Interviewer: The target is a RidA family protein from Pseudomonadota: MNNEEIVRSGTTARWSDTVAWNGLLFLCEVPEKLDADIAAQAREMLGMLAKRLADNDSSPERLLSVTIYLPQAQDLARFNEIWEAWLPASCAPVRACIHAALTNPLMRVEIQAMAARRHSAH

The starting binder is a nanobody, numbered sequentially like the target: QVQLQESGGGLVQPGGSLRLSCAASGTLSSLYFLGWYRQAPGKERELVASIYPGDITFYAESVEGRFTISRDNVKNTLYLQMNSLKPEDTAMYYCRDSATESWGQGTQVTVSS

Predicted complex (target, then binder):
């Protein structure tokens, strides 16, 4: 694998779903069912994150850094319960969790993540 | 308050197989991950296999291709099939249901050369 090559997936004029470079994976996930409560939105988003990590030779244990955008302050405790249950033990990434408006007002959560990819032997 | 009980450990020769079971007193999570960890003497507990909703599985590099995690929702049981066992697989094995942060008591696997 050429570690200097930038590999992009799901690229549009405005974003890519993933970008990989030098063993690092960059991605964002948002929920799709926006009429749902914070618990359902968070679980959906984290499920999408797990799948994206699996598809890109990574894992939840390999998360390095996350920024969590959580527009509603009252959602923090419930989100934290779901987040902690989703993570493997003793592998939490560095984390910022901030209250900020998102561009879709129905969206209760968004995550921006960086992860380490597994070394490819081939 | 889910309680977990591991079983299926034992003494096995290199190259052998074991199937570990993790029985739950309540329903195993379908919303979060289920996992198998192991701890060898003098080492930190490490995740060896996990299964997430949608049957998304992850394995430690040291066991990939040799171990298979699975679940049986009818029996409410998590499994770890361990093939081609090596002396370095010797450890106490624990299952975990992350929804309740429950750990089992562990089952010993010993692979003697």
């Amino acid at each position: 694998m050429n570690n200097e090559e930038i590999v992009r997936s799901g690229t549009t004029a405005r974003w890519s779903d993933t970008v990989a470079w030098n063993g690092l994976l960059f991605l964002c996930e948002v929920p799709e069912k926006l009429d749902a409560d914070i618990a359902a939105q968070a679980r959906e988003m984290l499920g999408m994150l797990a799948k994206r990590l699996a598809d890109n030779d990574s894992s939840p244990e390999r998360l390095l850094s996350v920024t969590i955008y959580l527009p509603q302050a009252q959602d923090l405790a419930r989100f934290n319960e779901i987040w902690e249950a989703w993570l493997p033990a003793s592998c939490a990434p560095v984390r910022a969790c901030i209250h900020a408006a998102l561009t879709n007002p129905l969206m209760r959560v968004e995550i921006q993540a960086m992860a380490a990819r597994r070394h490819s032997a081939h | 308050q889910v309680q977990l009980q591991e079983s299926g450990g034992g003494l096995v020769q290199p190259g052998g197989s074991l199937r570990l079971s993790c029985a739950a007193s309540g329903t195993l999570s379908s919303l979060y991950f289920l996992g198998w960890y192991r701890q060898a003497p003098g080492k930190e507990r490490e995740l060896v296999a996990s299964i997430y909703p949608g049957d998304i599985t992850f394995y430690a590099e040291s066991v990939e291709g040799r171990f298979t995690i699975s679940r049986d929702n009818v029996k409410n049981t998590l499994y770890l099939q361990m093939n081609s066992l090596k002396p370095e697989d010797t450890a106490m094995y624990y299952c975990r249901d992350s929804a309740t942060e429950s750990w089992g008591q562990g089952t010993q696997v010993t692979v003697s050369s």

Designer: All structures and binding effects here are model predictions, so experiments might show something different.

Interviewer: What does F33Q+G54E do to the nanobody?

Designer: It comes out ahead in the prediction and becomes the working design. In CDR1, F33 lies against the target's L87 and P88, while the smaller, polar glutamine keeps only P88. Position 54 in CDR2 makes no lasting contact either way, and the binder's R96 now reaches target A89. Neither mutation can be credited alone.

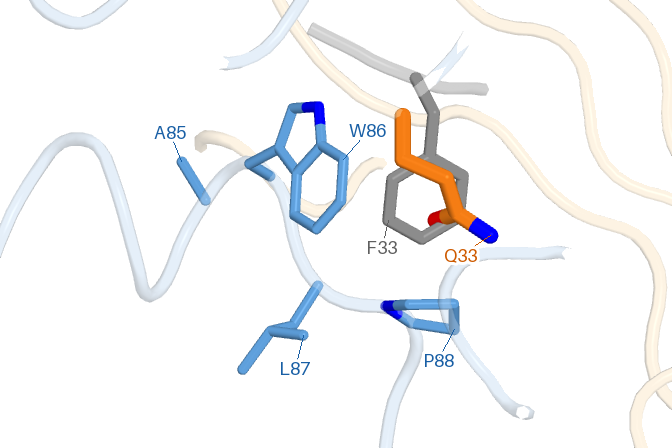
F33Q is shown beside target A85, W86, L87 and P88, with the old side chain gray, the new one orange and the target's residues blue. Dashes in these pictures mark polar contacts in a single prediction; only those that persist from model to model count as bonds in the text.

Interviewer: What about Q33F+Y52W?

Designer: This is a far poorer predicted binder, with no reliable placement on the target. In the working design, CDR2's Y52 rests on target P60 and W86 and hydrogen bonds to the W86 backbone. Tryptophan is bulkier and lacks the hydroxyl. Since the starting design accommodates F33, Y52W is the likelier cause.

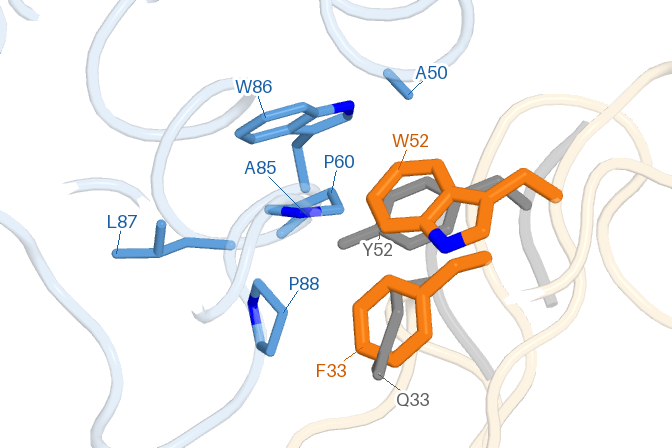
Y52W and Q33F are shown with target P60, W86, L87 and P88.

Interviewer: And Y32F+F58L?

Designer: Predicted binding is much worse, and the nanobody finds no convincing pose. Y32 in CDR1 loses the hydroxyl that presumably makes its hydrogen bond to target R43. In CDR2, leucine replaces a ring that spreads over target A50, A54, S58, S59 and P60. Either loss could matter.

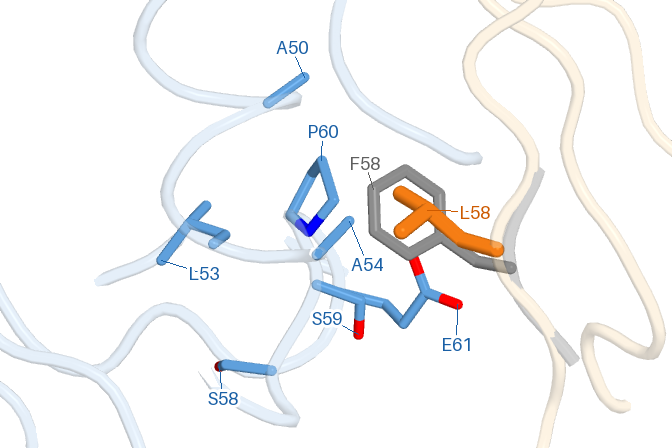
F58L appears near target A50, A54, S59 and P60.

Interviewer: How does A99E fare, in CDR3?

Designer: It is predicted to bind better, so it joins the working design. Alanine and glutamate both only graze target A85. Elsewhere, the binder's F58 picks up target L53, while the binder's E61 loses a hydrogen bond to the backbone of target H119. These contacts don't clearly explain the gain.

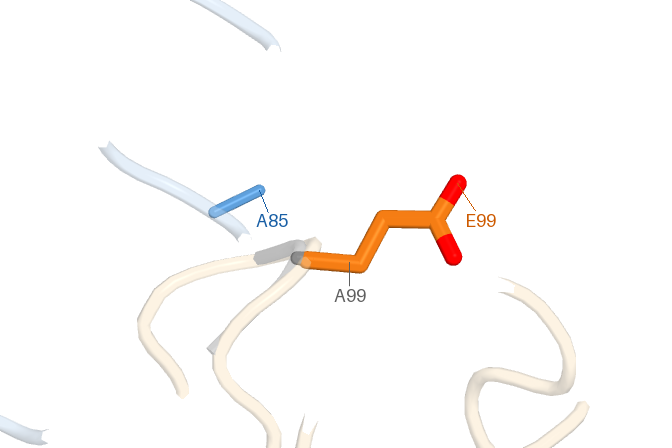
A99E is shown next to target A85.

Interviewer: What happens with Y52F?

Designer: It falls behind in the prediction. The ring still sits on target P60 and W86, but without the hydroxyl, the hydrogen bond to the W86 backbone disappears. The binder's Q33 gains one to the backbone of target L87, apparently without compensating. This single mutation suggests that the hydroxyl itself contributes.

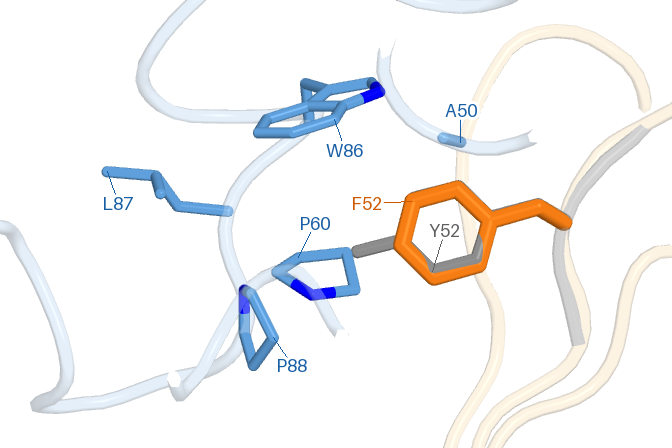
Y52F is shown with target P60 and W86.

Interviewer: And S98G+E101N, both in CDR3?

Designer: That gives a better predicted binder, and both mutations carry forward. S98 touches target A85 and hydrogen bonds to its backbone, whereas glycine only brushes target E84 and A85. Position 101 has no stable contact before or after, and the binder's F58 lets go of target L53. The contacts don't account for the improvement, though extra loop flexibility or the removal of a charge might.

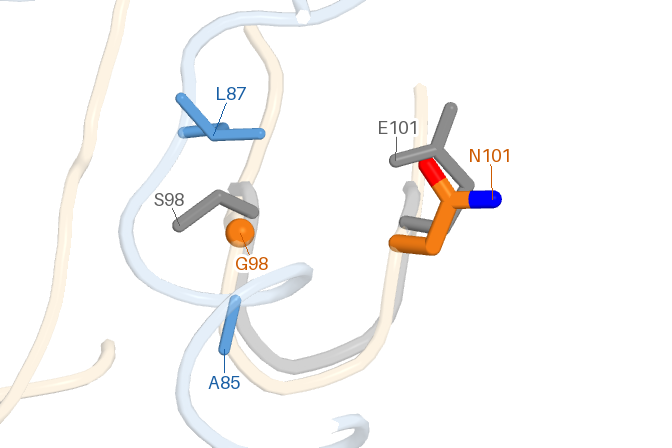
S98G and E101N are shown with target A85 and L87.

Interviewer: What does T57A do?

Designer: The prediction is essentially level, so the working design keeps T57. Neither side chain at this CDR2 position engages the target. The binder's Q33 gains contact with target W86 and a hydrogen bond to the L87 backbone, with no evident benefit.

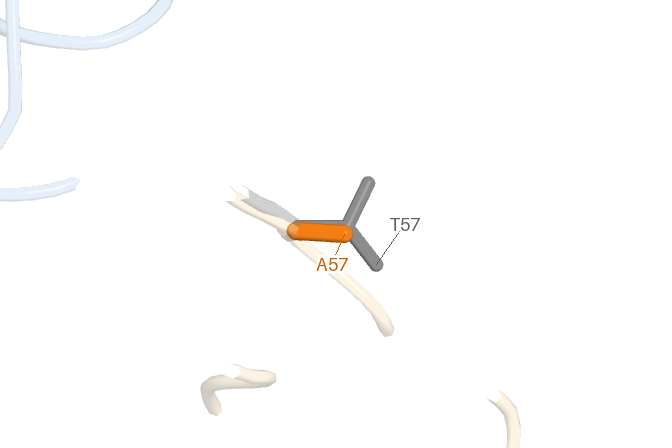
T57A is shown with no target residue close enough to draw.

Interviewer: How about L31E+R96M?

Designer: It is predicted to bind about as well, and is not adopted. In CDR1, glutamate keeps leucine's contact with target R43 and adds a salt bridge. In CDR3, methionine gives up arginine's hydrogen bond to the target L87 backbone and its contact with A89. The binder's Y32 and Q33 also reach target W86, and Q33 bonds to the L87 backbone. Gains and losses may cancel.

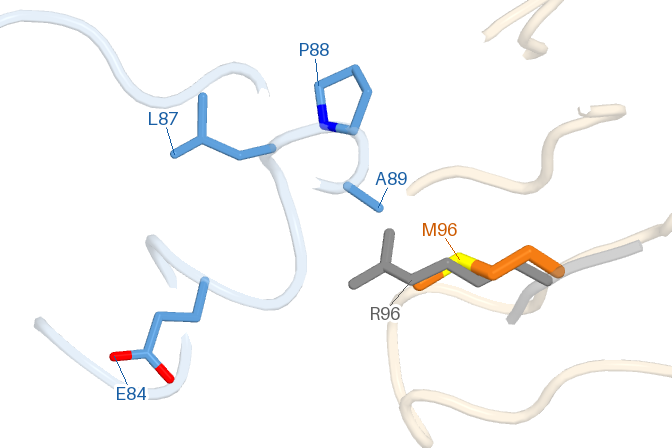
R96M appears beside target L87, P88 and A89.

Interviewer: What about Y52M?

Designer: It comes out far behind in the prediction. Methionine still touches target P60 and W86 but cannot keep the hydrogen bond to the W86 backbone, and new contacts between the binder's Q33 and target L87 don't rescue it. The drop exceeds that for phenylalanine, suggesting that the flat, rigid ring matters as well as the hydroxyl.

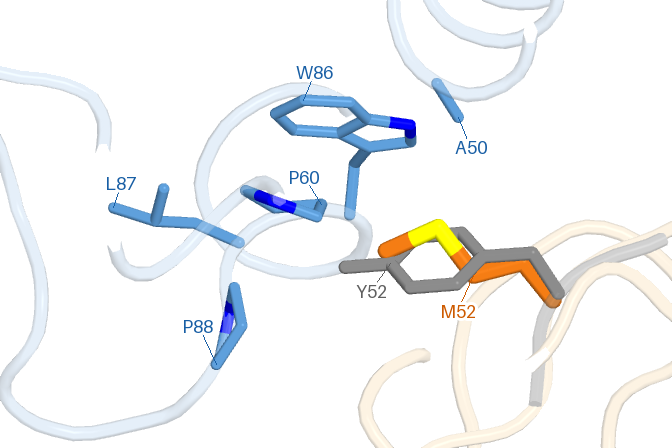
Y52M is shown with target P60 and W86.

Interviewer: And L31Y+F58I?

Designer: The result is a much poorer predicted binder. Tyrosine at 31 leans on target R43 as leucine does, and the binder's Y32 gains a hydrogen bond to that arginine. Isoleucine at 58 holds target S59 and P60 but loses A50 and A54. Small alanines leave room on that helix for a broad ring, so the lost coverage is a plausible cause, though it isn't isolated.

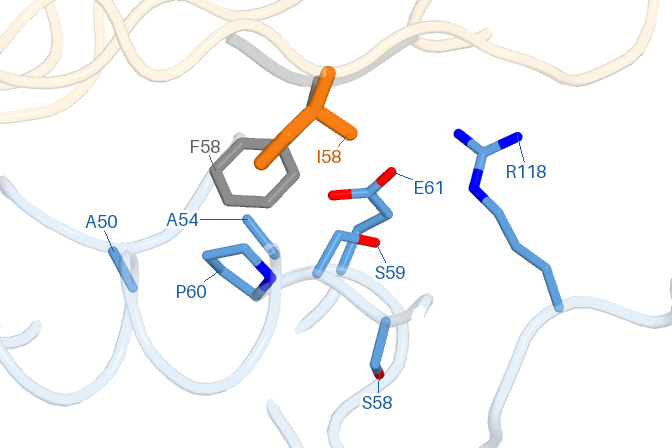
F58I appears near target A50, A54, S59 and P60.

Interviewer: What comes of F58V+G98I?

Designer: This design is predicted to bind far worse, and its position on the target is uncertain. Valine is probably too short to span the target patch from A50 to P60 as F58 does. Isoleucine also puts a branched side chain where glycine skims target E84 and A85, which could crowd the loop.

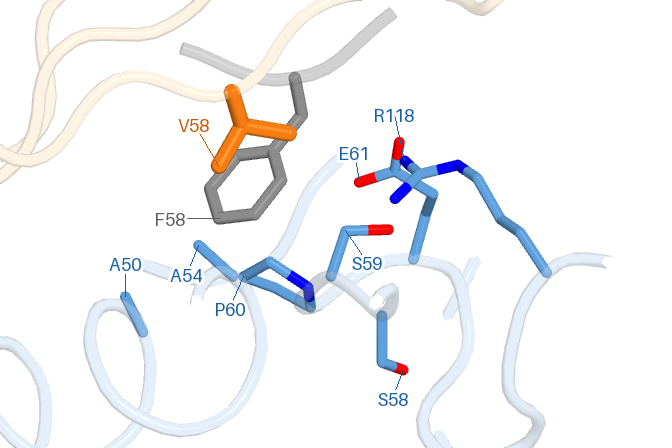
F58V is shown with target A50, A54, S59 and P60.

Interviewer: How does Y32V+I56Y do?

Designer: It lands far behind in the prediction, and the nanobody shifts. Valine at 32 touches target W86 in place of R43, I82 and A85. Tyrosine at 56, in CDR2, keeps target K51 and adds a hydrogen bond to it, plus contact with A54. The binder's S50 and Y52 now bond to target E61, but Y52 loses its bond to the W86 backbone, and the binder's L31 and L47 leave target R43 and P88. The new bonds seem a poor trade for the original seating.

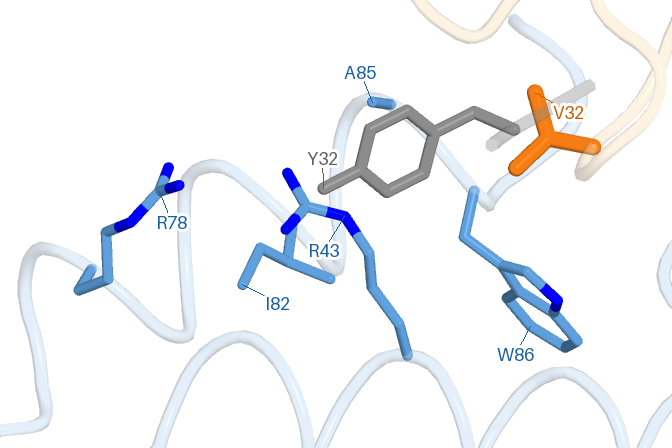
Y32V appears with target R43, I82, A85 and W86.

Interviewer: And leucine at both positions, Y32L+Y52L?

Designer: Predicted binding is again much worse. L32 touches target A85 and W86 but gives up R43 and I82. L52 keeps its contact with target W86, while losing P60 and the backbone hydrogen bond. The binder's Q33 bonds to the W86 backbone instead. The result fits the other replacements of Y52, although position 32 may share the cost.

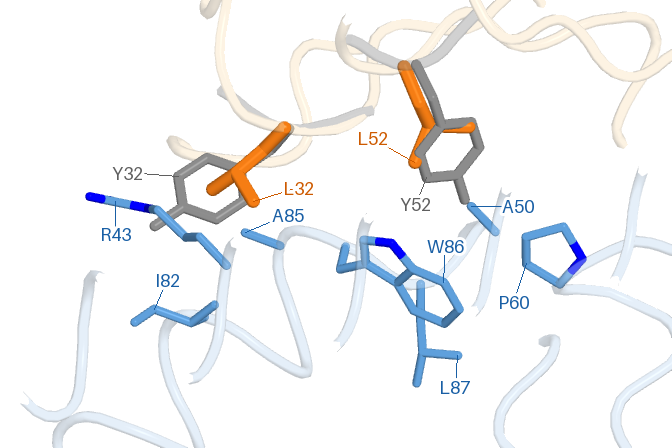
Y32L and Y52L are shown with target R43, P60, I82, A85 and W86.

Interviewer: What about Y32W+G98A?

Designer: It is a far poorer predicted binder. Tryptophan adds target L46 and W86 to the tyrosine's contacts, and alanine settles against target A85. The binder's E99 forms a salt bridge with target R43, its F58 reaches L53 and its Q33 bonds to the L87 backbone, while its L31 loses R43. These mostly added contacts don't explain the drop. Strain from either larger side chain is possible.

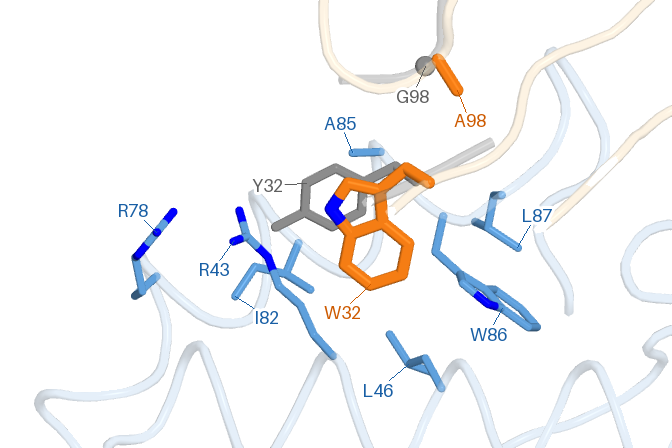
Y32W and G98A are shown with target R43, L46, I82, A85 and W86.

Interviewer: And Q33W+F58M?

Designer: This one trails far behind in the prediction, with no dependable pose. Q33 only lightly meets the target stretch from A85 to P88, where tryptophan may be too large. Flexible methionine may also be a poor substitute for the flat F58 ring. The two effects can't be separated.

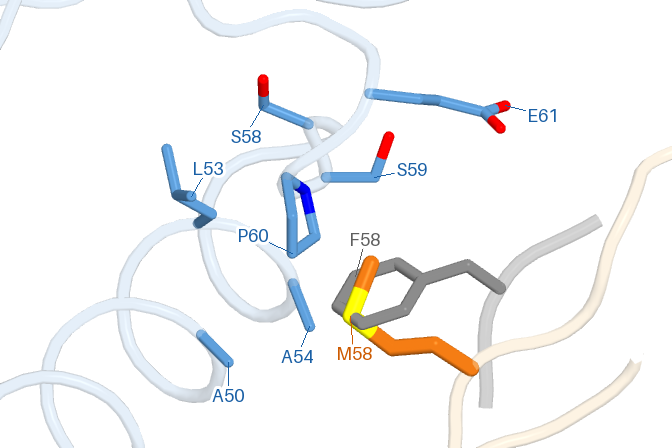
F58M appears near target A50, A54, S59 and P60.

Interviewer: What happens with I56E+R96Y?

Designer: It is predicted to bind much worse, and no clear binding arrangement emerges. I56 lies along target K51, so glutamate could in principle pair with the lysine, but it sacrifices a nonpolar surface. Tyrosine replaces the arginine that bonds to the target L87 backbone and touches A89. The design with R96M holds level, so losing arginine may not be the whole story. The bulky ring or the new charge could be responsible.

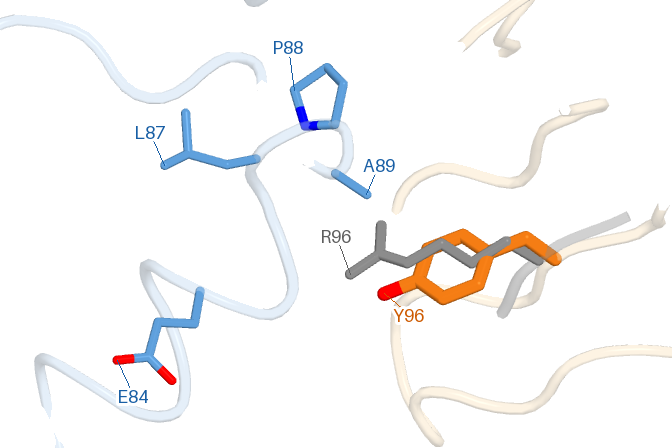
R96Y is shown beside target L87, P88 and A89.

Interviewer: How about L31F+Y32G?

Designer: This pair comes out ahead in the prediction and enters the working design. Where L31 touches only target R43, phenylalanine also reaches L46, I82 and W86, a hydrophobic patch between helices. Glycine at 32 merely brushes target A85 and W86, so removing the tyrosine plausibly makes room for the neighboring ring. The binder's Q33 gains a backbone-to-backbone hydrogen bond with target A85, its F58 reaches L53, and its E99 forms a salt bridge with R43. The credit belongs to the pair.

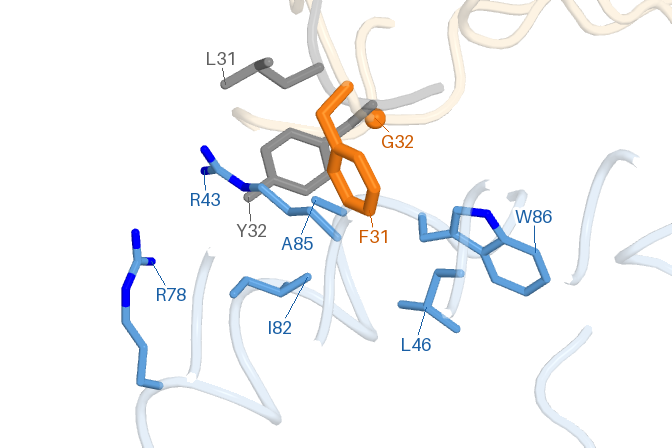
L31F and Y32G are shown with target R43, L46, I82, A85 and W86.

Interviewer: And F31W+E99F?

Designer: Predicted binding is about the same, so the working design stands. Tryptophan covers the same target residues as F31. Phenylalanine at 99 exchanges the salt bridge with target R43 for contact with A85. The patch seems to accept either ring at 31, though the two mutations could offset each other.

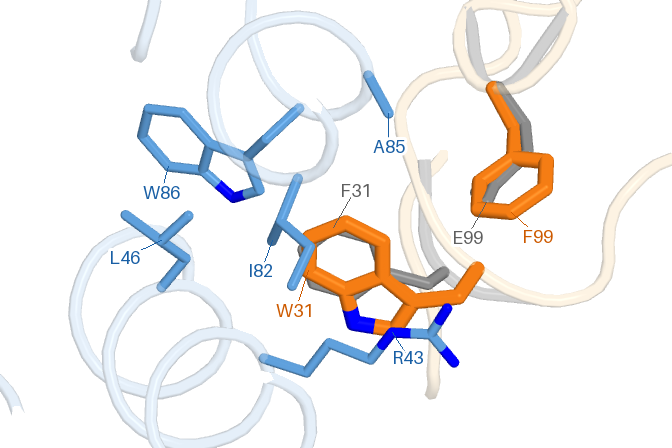
F31W and E99F appear with target R43, L46, I82, A85 and W86.

Interviewer: Which design is best overall?

Designer: The one carrying L31F+Y32G+F33Q+G54E+S98G+A99E+E101N, a far better predicted binder than the start, with a confidently modelled interface: QVQLQESGGGLVQPGGSLRLSCAASGTLSSFGQLGWYRQAPGKERELVASIYPEDITFYAESVEGRFTISRDNVKNTLYLQMNSLKPEDTAMYYCRDGETNSWGQGTQVTVSS

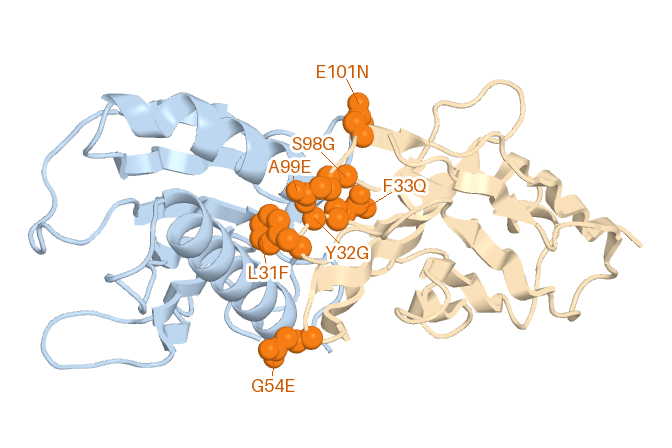
The whole final complex is shown with the target pale blue, the binder pale orange and the side chains that differ from the start as orange spheres.

Interviewer: What does this target want from a binder?

Designer: The predictions favor aromatic rings at three binder positions. Tyrosine at 52 has the clearest support, with its ring on target P60 and W86 and its hydroxyl bonding to the W86 backbone. Phenylalanine at 58 covers the target from A50 and A54 across to P60. Every design replacing it falls far behind, though each carries a second mutation. Phenylalanine or tryptophan at 31, with glycine at 32, fills the patch formed by target R43, L46, I82 and W86.

Around these, the favored design uses the binder's Q33, R96 and Y37 to hydrogen bond to the target backbone at A85, L87 and A89. Its E99 and E64 pair with target R43 and R118, although the bridge from E99 appears replaceable. Its I56 lies on target A50 and K51, and its framework L47 on target E61 and P88.

The predictions argue against replacing Y52 or putting a nonaromatic side chain at 58 and, less firmly, against adding bulk at 98. They also give no reason to pursue extra contacts for their own sake, since several designs gain hydrogen bonds or salt bridges without any improvement in predicted binding.